# Editing a nanobody against the LeuA allosteric domain

The binder covers a largely hydrophobic patch of helices and loops, edged by polar and charged side chains, on the allosteric (dimerisation) domain-containing protein of 2-isopropylmalate synthase LeuA from Pseudomonadota. All structures and outcomes here are computed, and none is measured.

Target sequence: MNSIFASPVIEVIQALSLDQLWHEAESLGRIEVDHRIGGAAAYRVQIRFSRRSGTTVWAQGEDTNIAFAMAKAINEAREMGAGESK

Starting nanobody, numbered sequentially along the chain: QVQLQESGGGLVQAGGSLRLSCAASGNTPLPLLMGWYRQAPGKEREFVAAINVNGVTGYADSVKGRFTISRDNAKNTVYLQMNSLKPEDTAVYYCASLLDGYWGQGTQVTVSS

Structure prediction before any mutation:
Amino acid sequence: MNSIFASPVIEVIQALSLDQLWHEAESLGRIEVDHRIGGAAAYRVQIRFSRRSGTTVWAQGEDTNIAFAMAKAINEAREMGAGESK
Amino acid sequence: QVQLQESGGGLVQAGGSLRLSCAASGNTPLPLLMGWYRQAPGKEREFVAAINVNGVTGYADSVKGRFTISRDNAKNTVYLQMNSLKPEDTAVYYCASLLDGYWGQGTQVTVSS
């Protein structure tokens, strides 16, 4: 992610609902969420999709905030080509 | 698969105004989180403004009250209205899709004293 998350950007992301982020992620692939107790990152969101080549890939985002973890996973999935085959 | 194209930059005198546009490619809906960043020569790229799909905005302190970000979903376009421009606003302005990691090519804004 080539992002510079200044404080105002964090507030703008946090104003997105989890439903909006979930639907965006669903449009890209199959969602899996792990919630770890302890450690630096509490949530891991993975989005699984298949490229046109047939290769199965997993995009991932981790954060203590679930919305940020989802946003990071969405960003990585799109960078890997998710959603382009339509 | 989002392609971003900025326009509207140019030379303007201090106190003047410019409106930047950022068109997103094709029939693709605008991404959930769009923003403007700027980079002056010899400086690091800095945040200017962001807007999400719900119309919620955020601004850097240095531009608050002078700049307004907006989006037009029907045109797949994000705007940056820049008023009361100052020489320190001189920079290349980049449109970005922050969740996708895509950036436009940039448009030069030069504010003369």

In the starting model, the binder's CDR1 loop meets target Val12, Ile13 and Glu24, while CDR2 covers target Val12, Ala15, Leu16 and Gln20. CDR3 reaches target Val9, Ala71 and Arg78, and the framework rests against the target's N-terminal stretch. Each step edits the current lead, the best design so far, and is compared with it.

Step 1. Does the Leu32Pro variant hold on to the target more tightly? Result: Seemingly not; its predicted grip loosens. In CDR1, Leu32 lies against target Glu24, but with proline the model cannot place the binder reliably. Proline shortens the side chain and restricts the backbone, and either change could be responsible. The starting design remains the current lead.

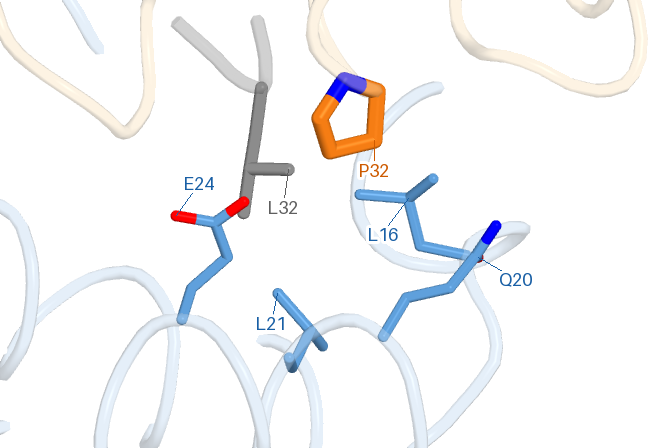
Leu32Pro is shown with the old side chain in gray, the new one in orange, and target Leu16, Gln20, Leu21 and Glu24 in blue. These views use one predicted model apiece and draw its polar contacts as dashes; only those that persist from model to model count as bonds in the text.

Step 2. True or false: Leu32Phe strengthens binding to the target? Result: False; predicted binding gets weaker. Phenylalanine keeps the position beside target Glu24 hydrophobic, yet no dependable binding arrangement emerges. Its broad, rigid ring may fit poorly where leucine sits. The edit is dropped.

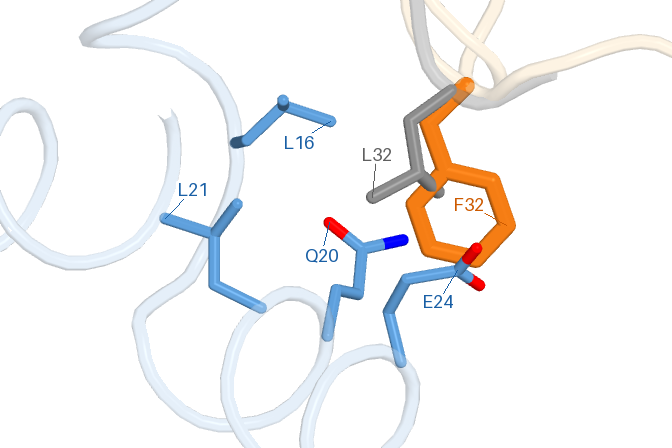
Leu32Phe is overlaid on the earlier pose beside target Leu16, Gln20, Leu21 and Glu24.

Step 3. How does Leu33Arg + Thr57Pro affect recognition of the target? Result: Predicted recognition suffers. CDR1's Leu33 rests on target Val12 and Ile13, while CDR2's Thr57 only grazes Val12. The variant's placement is uncertain. A charge on that hydrophobic surface could be costly, as could proline in CDR2, but their effects are not separated. Neither is kept.

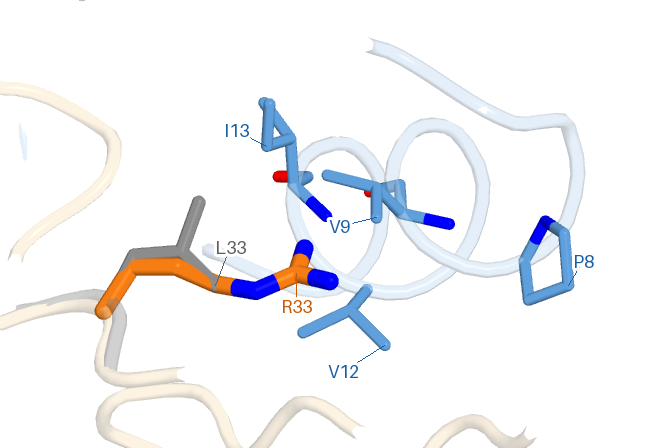
Leu33Arg is overlaid on the earlier pose near target Pro8, Val9, Val12 and Ile13.

Step 4. Does Tyr59Met give a tighter hold? Result: Seemingly not; the modelled grip stays similar. Either side chain at this CDR2 position just brushes target Pro8, which suggests a peripheral role. Elsewhere, binder Leu98 gains contact with target Ile4, while binder Tyr37 loses its hydrogen bond to that residue's backbone. Tyr59 stays.

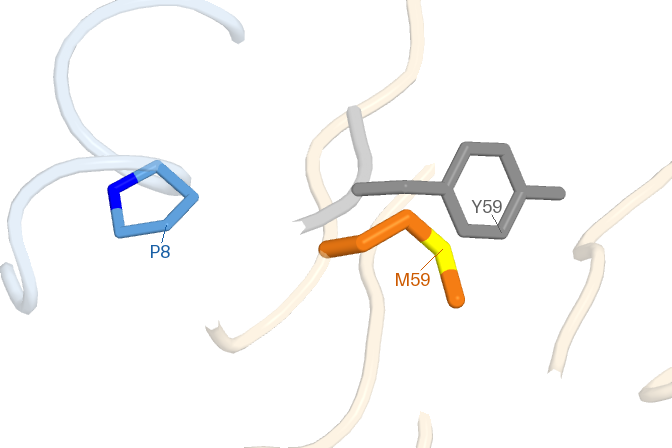
Tyr59Met appears next to target Pro8.

Step 5. True or false: Val56Leu + Leu99Asn strengthens binding? Result: False; binding is predicted to weaken. Val56 in CDR2 touches target Ala15, and Leu99 in CDR3 touches target Ala71. The variant has no trustworthy bound structure. Extra bulk against one alanine or a polar amide against the other might be at fault. Both edits are discarded.

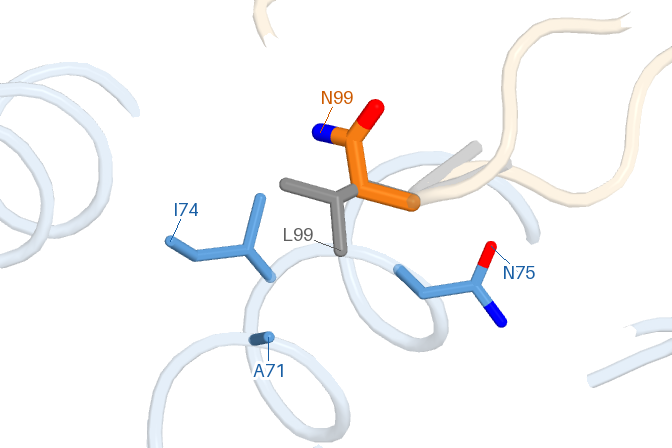
Leu99Asn is superimposed on the earlier pose with target Ala71, Ile74 and Asn75.

Step 6. What does Asn54Gln + Thr57Trp do to recognition? Result: Recognition suffers in the model. Within CDR2, Asn54 hydrogen-bonds to target Gln20 and Thr57 skims target Val12. The new contacts cannot be read with confidence. A longer amide could misalign the hydrogen bond, or tryptophan could crowd its surroundings. The current lead stands.

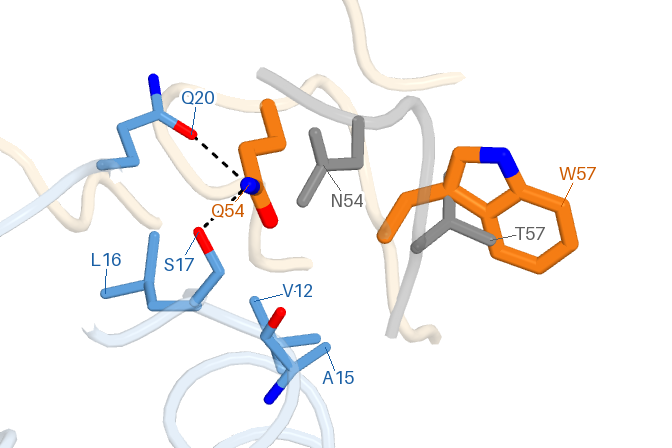
Asn54Gln + Thr57Trp is shown with target Val12, Ala15, Leu16, Ser17 and Gln20.

Step 7. Does the Leu32Arg variant grip more firmly? Result: Seemingly not; its computed hold loosens. Arginine could in principle pair with target Glu24, which Leu32 touches, but the model settles on no clear complex. A nearby opposite charge apparently does not make up for losing leucine's nonpolar fit. Leu32 is retained.

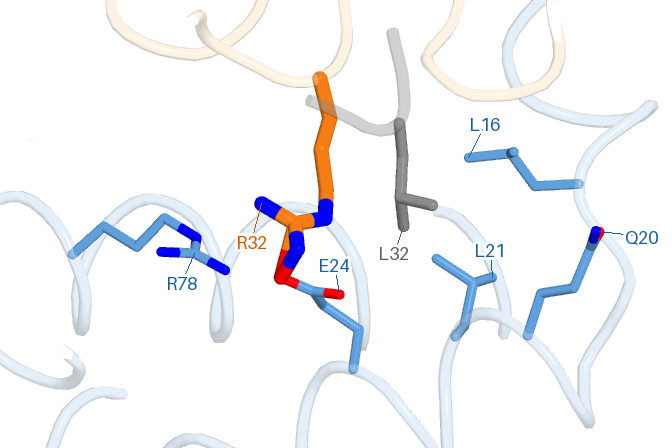
Leu32Arg appears with target Leu16, Gln20, Leu21, Glu24 and Arg78.

Step 8. True or false: Leu32Asn improves binding? Result: False; expected binding is weaker. Asparagine branches much as leucine does, yet the contact with target Glu24 gives way to an uncertain placement. A similar outline is probably insufficient when the side chain is polar. The edit is set aside.

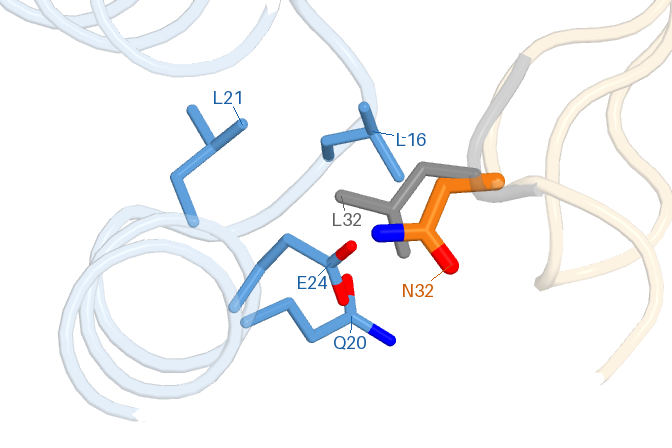
Leu32Asn is laid over the earlier pose near target Leu16, Gln20, Leu21 and Glu24.

Step 9. How does recognition respond to Thr28Ser + Tyr102Val? Result: Predicted recognition improves. Neither position 28 in CDR1 nor position 102 in CDR3 touches the target consistently, before or after. However, binder Leu98 gains contact with target Ile4 and a hydrogen bond from its own backbone to target Asn75. The smaller side chains may let the loops settle differently, though neither edit can be credited alone. Both enter the current lead.

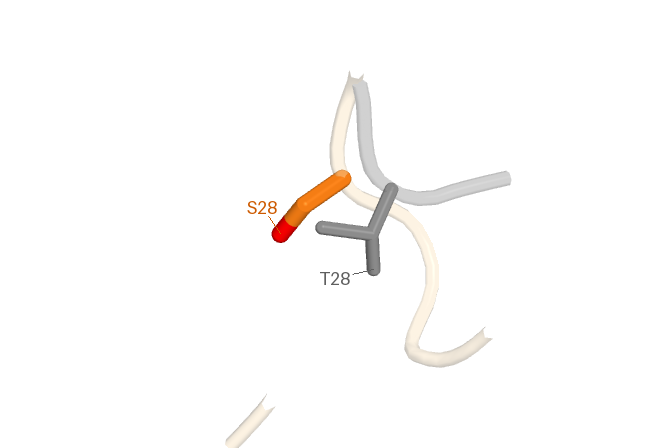
Thr28Ser is shown with the old binder laid onto the new pose and no target residue close enough to draw.

Step 10. Does Asp100Leu tighten the hold on the target? Result: Seemingly not; the predicted grip slackens. Asp100 in CDR3 forms a salt bridge with target Arg78, although it also lies near the like charge of target Glu24. Leucine makes no lasting contact, and binder Leu98 loses its packing against target Ile4. The bridge seems to be worth more than relief from the repulsion, so Asp100 stays.

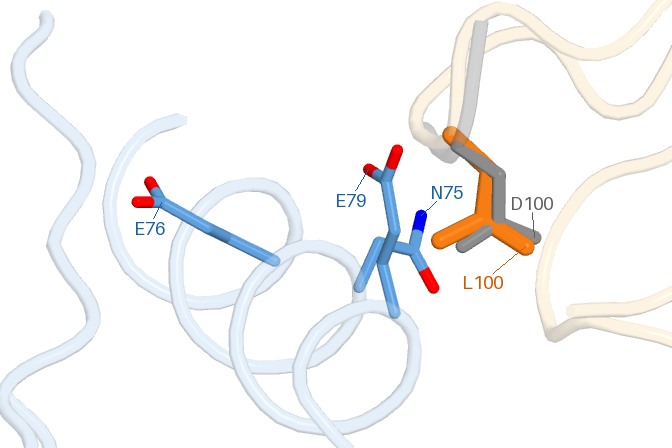
Asp100Leu appears with target Asn75, Glu76 and Glu79, the old binder overlaid on the new pose.

Step 11. True or false: Leu32Val strengthens binding? Result: False; modelled binding gets weaker. In the current lead, Leu32 lies against both target Gln20 and Glu24, whereas valine leaves the binder's position in doubt. It is hydrophobic too, but may be too short to span them. The edit is dropped.

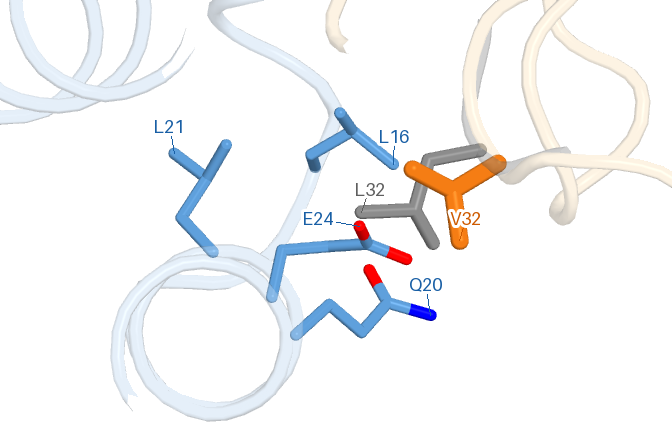
Leu32Val is drawn beside target Leu16, Gln20, Leu21 and Glu24.

Step 12. What is the effect of Ala50Thr on recognition? Result: Predicted recognition improves greatly. Ala50 in CDR2 scarcely reaches target Val9 and Val12, while threonine sits snugly against both, probably filling a gap with its small branched side chain. Binder Phe47 regains contact with target Ala6, as does binder Leu98 with target Val9, although binder Asn54 loses a hydrogen bond to the backbone of target Ala15. Thr50 joins the current lead.

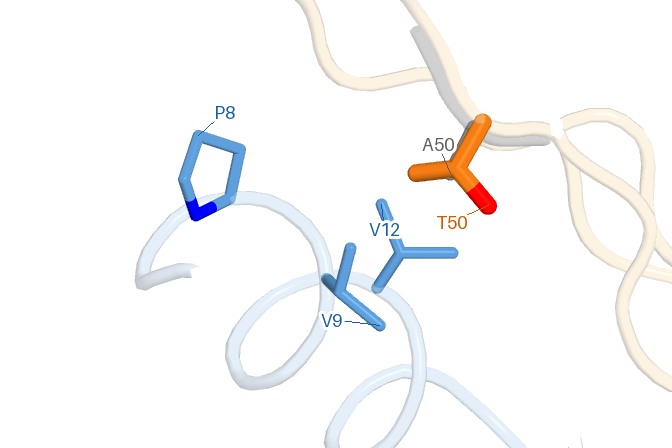
Ala50Thr is shown with target Pro8, Val9 and Val12.

Step 13. Does the Leu32Met + Leu99Thr variant hold on more tightly? Result: Seemingly not; its predicted grip is far looser. Binder Leu32 meets target Gln20 and Glu24, and binder Leu99 meets target Ala71. Replacing both leaves no convincing complex. Methionine is more flexible and threonine shorter and more polar, so either might spoil a close fit. Both leucines remain.

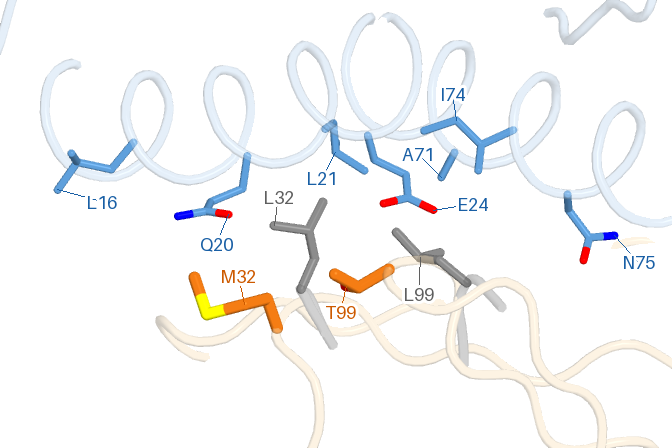
Leu32Met + Leu99Thr appears with target Leu16, Gln20, Leu21, Glu24, Ala71, Ile74 and Asn75.

Step 14. True or false: Leu98Tyr + Asp100Tyr strengthens binding? Result: False; computed binding gets much weaker. In CDR3, Leu98 contacts target Val9 and hydrogen-bonds through its backbone to target Asn75, but Tyr98 merely grazes Asn75. Tyr100 gives up the salt bridge to target Arg78 and finds no stable partner. Framework Tyr37 and Trp103 also lose their packing against target Ile4, suggesting that the added bulk disturbs the neighbouring interface. Neither edit is kept.

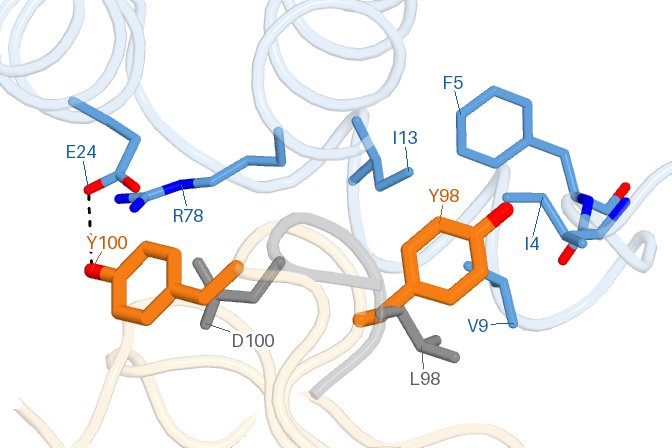
Leu98Tyr + Asp100Tyr is drawn with target Ile4, Phe5, Val9, Ile13, Glu24 and Arg78.

Step 15. How does Leu98Ile change recognition? Result: Recognition is predicted to improve. Isoleucine keeps the contact with target Val9 and the backbone hydrogen bond to target Asn75, and also reaches target Ile4. Next door, binder Leu99 gains contact with target Phe5. Moving the branch closer to the backbone seems to suit this hydrophobic corner without adding volume. Ile98 is carried forward.

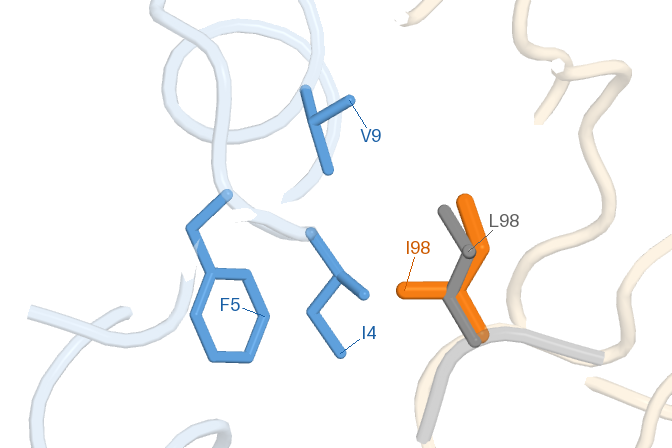
Leu98Ile is shown beside target Ile4, Phe5 and Val9.

Step 16. Does Ile51Trp + Asn54Ser give a firmer grip? Result: Seemingly not; the modelled hold loosens sharply. In CDR2, Ile51 lightly touches target Val12, while tryptophan makes no persistent contact. Ser54 loses asparagine's hydrogen bond to target Gln20 and only skims it and target Leu16. Binder Leu99 also loses contact with target Phe5. Serine may be too short, or tryptophan may distort the loop. The current lead is unchanged.

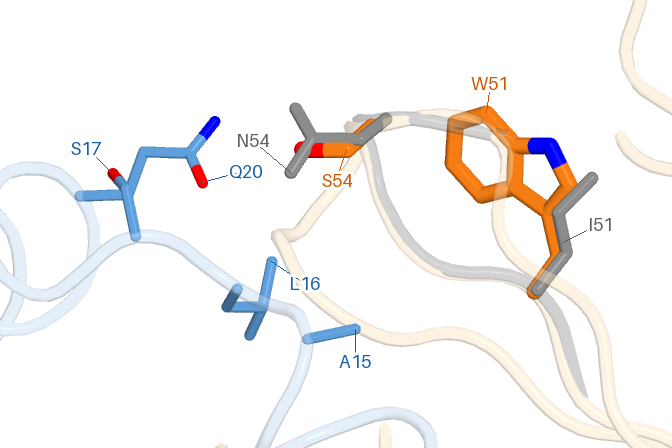
Ile51Trp + Asn54Ser appears with target Ala15, Leu16, Ser17 and Gln20.

Step 17. True or false: Thr50Ile improves binding? Result: False; predicted binding weakens. Like threonine, isoleucine rests on target Val9 and Val12, but the surrounding contacts shift. Binder Leu33 trades target Val12 for Leu16, binder Leu99 trades target Phe5 for Ile74, and binder Ile98 loses target Val9. The larger side chain may overfill the space and nudge its neighbours aside. Thr50 stays.

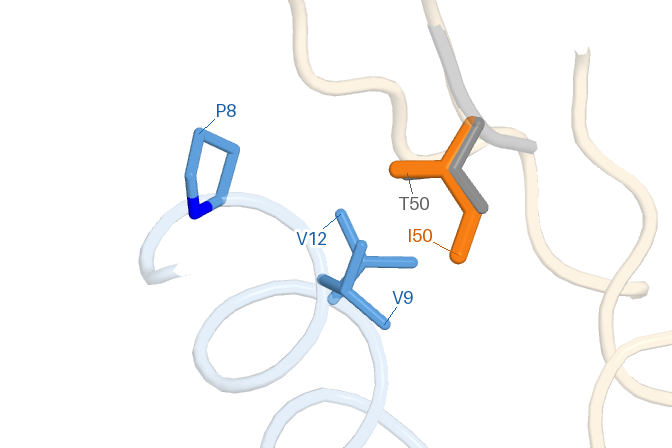
Thr50Ile is drawn near target Pro8, Val9 and Val12.

Step 18. What does Leu33Pro mean for recognition? Result: Predicted recognition suffers badly. Binder Leu33 covers target Val12 and Ile13, and with proline no reliable arrangement is found. Proline probably cannot cover that hydrophobic pair, and it may also bend CDR1. The edit is discarded.

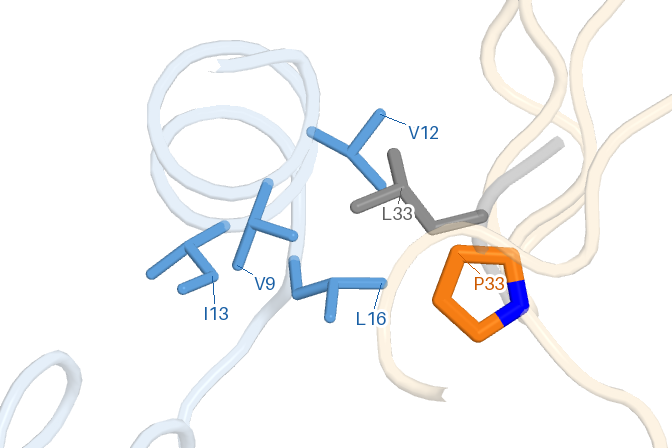
Leu33Pro is shown with target Val9, Val12, Ile13 and Leu16.

Step 19. Does the Thr50Ala + Val53Pro variant hold the target more tightly? Result: Seemingly not; its computed grip is much looser. Ala50 keeps contact with target Val12 but loses Val9. Also in CDR2, Pro53 presses on target Leu16, where valine only brushes Leu16 and Gln20. Binder Leu32 loses target Gln20 and Leu21, and binder Tyr37 loses its hydrogen bond to the backbone of target Ile4. Undoing step 12 likely contributes, while proline's share is unknown. Neither edit is kept.

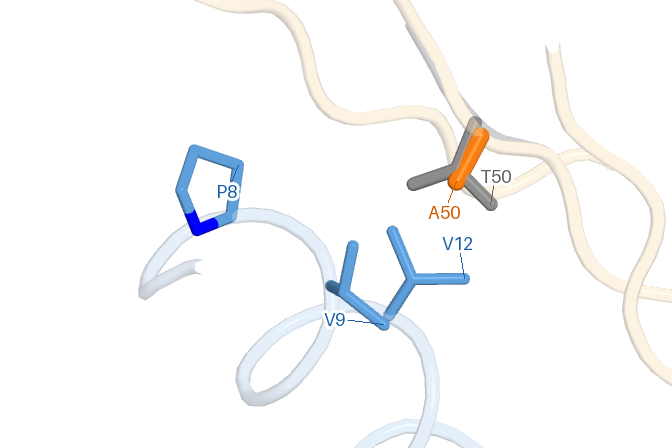
Thr50Ala appears beside target Pro8, Val9 and Val12.

The best design overall comes from step 15 and carries Thr28Ser + Ala50Thr + Leu98Ile + Tyr102Val. It is predicted to be a far better binder than the starting nanobody, and its interface is modelled with confidence.

Final sequence: QVQLQESGGGLVQAGGSLRLSCAASGNSPLPLLMGWYRQAPGKEREFVATINVNGVTGYADSVKGRFTISRDNAKNTVYLQMNSLKPEDTAVYYCASILDGVWGQGTQVTVSS

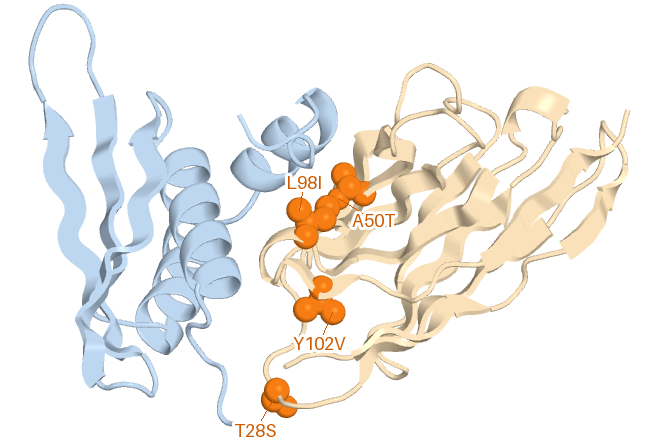
The whole final complex shows the target in pale blue and the binder in pale orange, with side chains that differ from the start as orange spheres.

For this target, the predictions favor closely fitted, modestly sized side chains over the hydrophobic patch. These are binder Thr50 on target Val9 and Val12, binder Ile98 on target Ile4 and Val9, binder Leu33 on target Val12 and Ile13, and binder Leu99 on target Phe5 and Ala71. Binder Leu32, against target Gln20, Leu21 and Glu24, fares better than every single replacement tried. The framework aromatics Tyr37, Phe47 and Trp103 cover the target's N-terminal stretch, though no step tests them.

Around that patch, the favored design keeps an acidic binder Asp100 for target Arg78 and short amides at binder Asn52 and Asn54, for the target's Val12 backbone and Gln20 respectively. Ser28 and Val102, tested only together, appear to help the binder indirectly. The predictions argue against proline at binder positions 32 and 33, against losing the salt bridge, and against paired tyrosines at 98 and 100. At binder position 50, they favor threonine over both the smaller alanine and the larger isoleucine.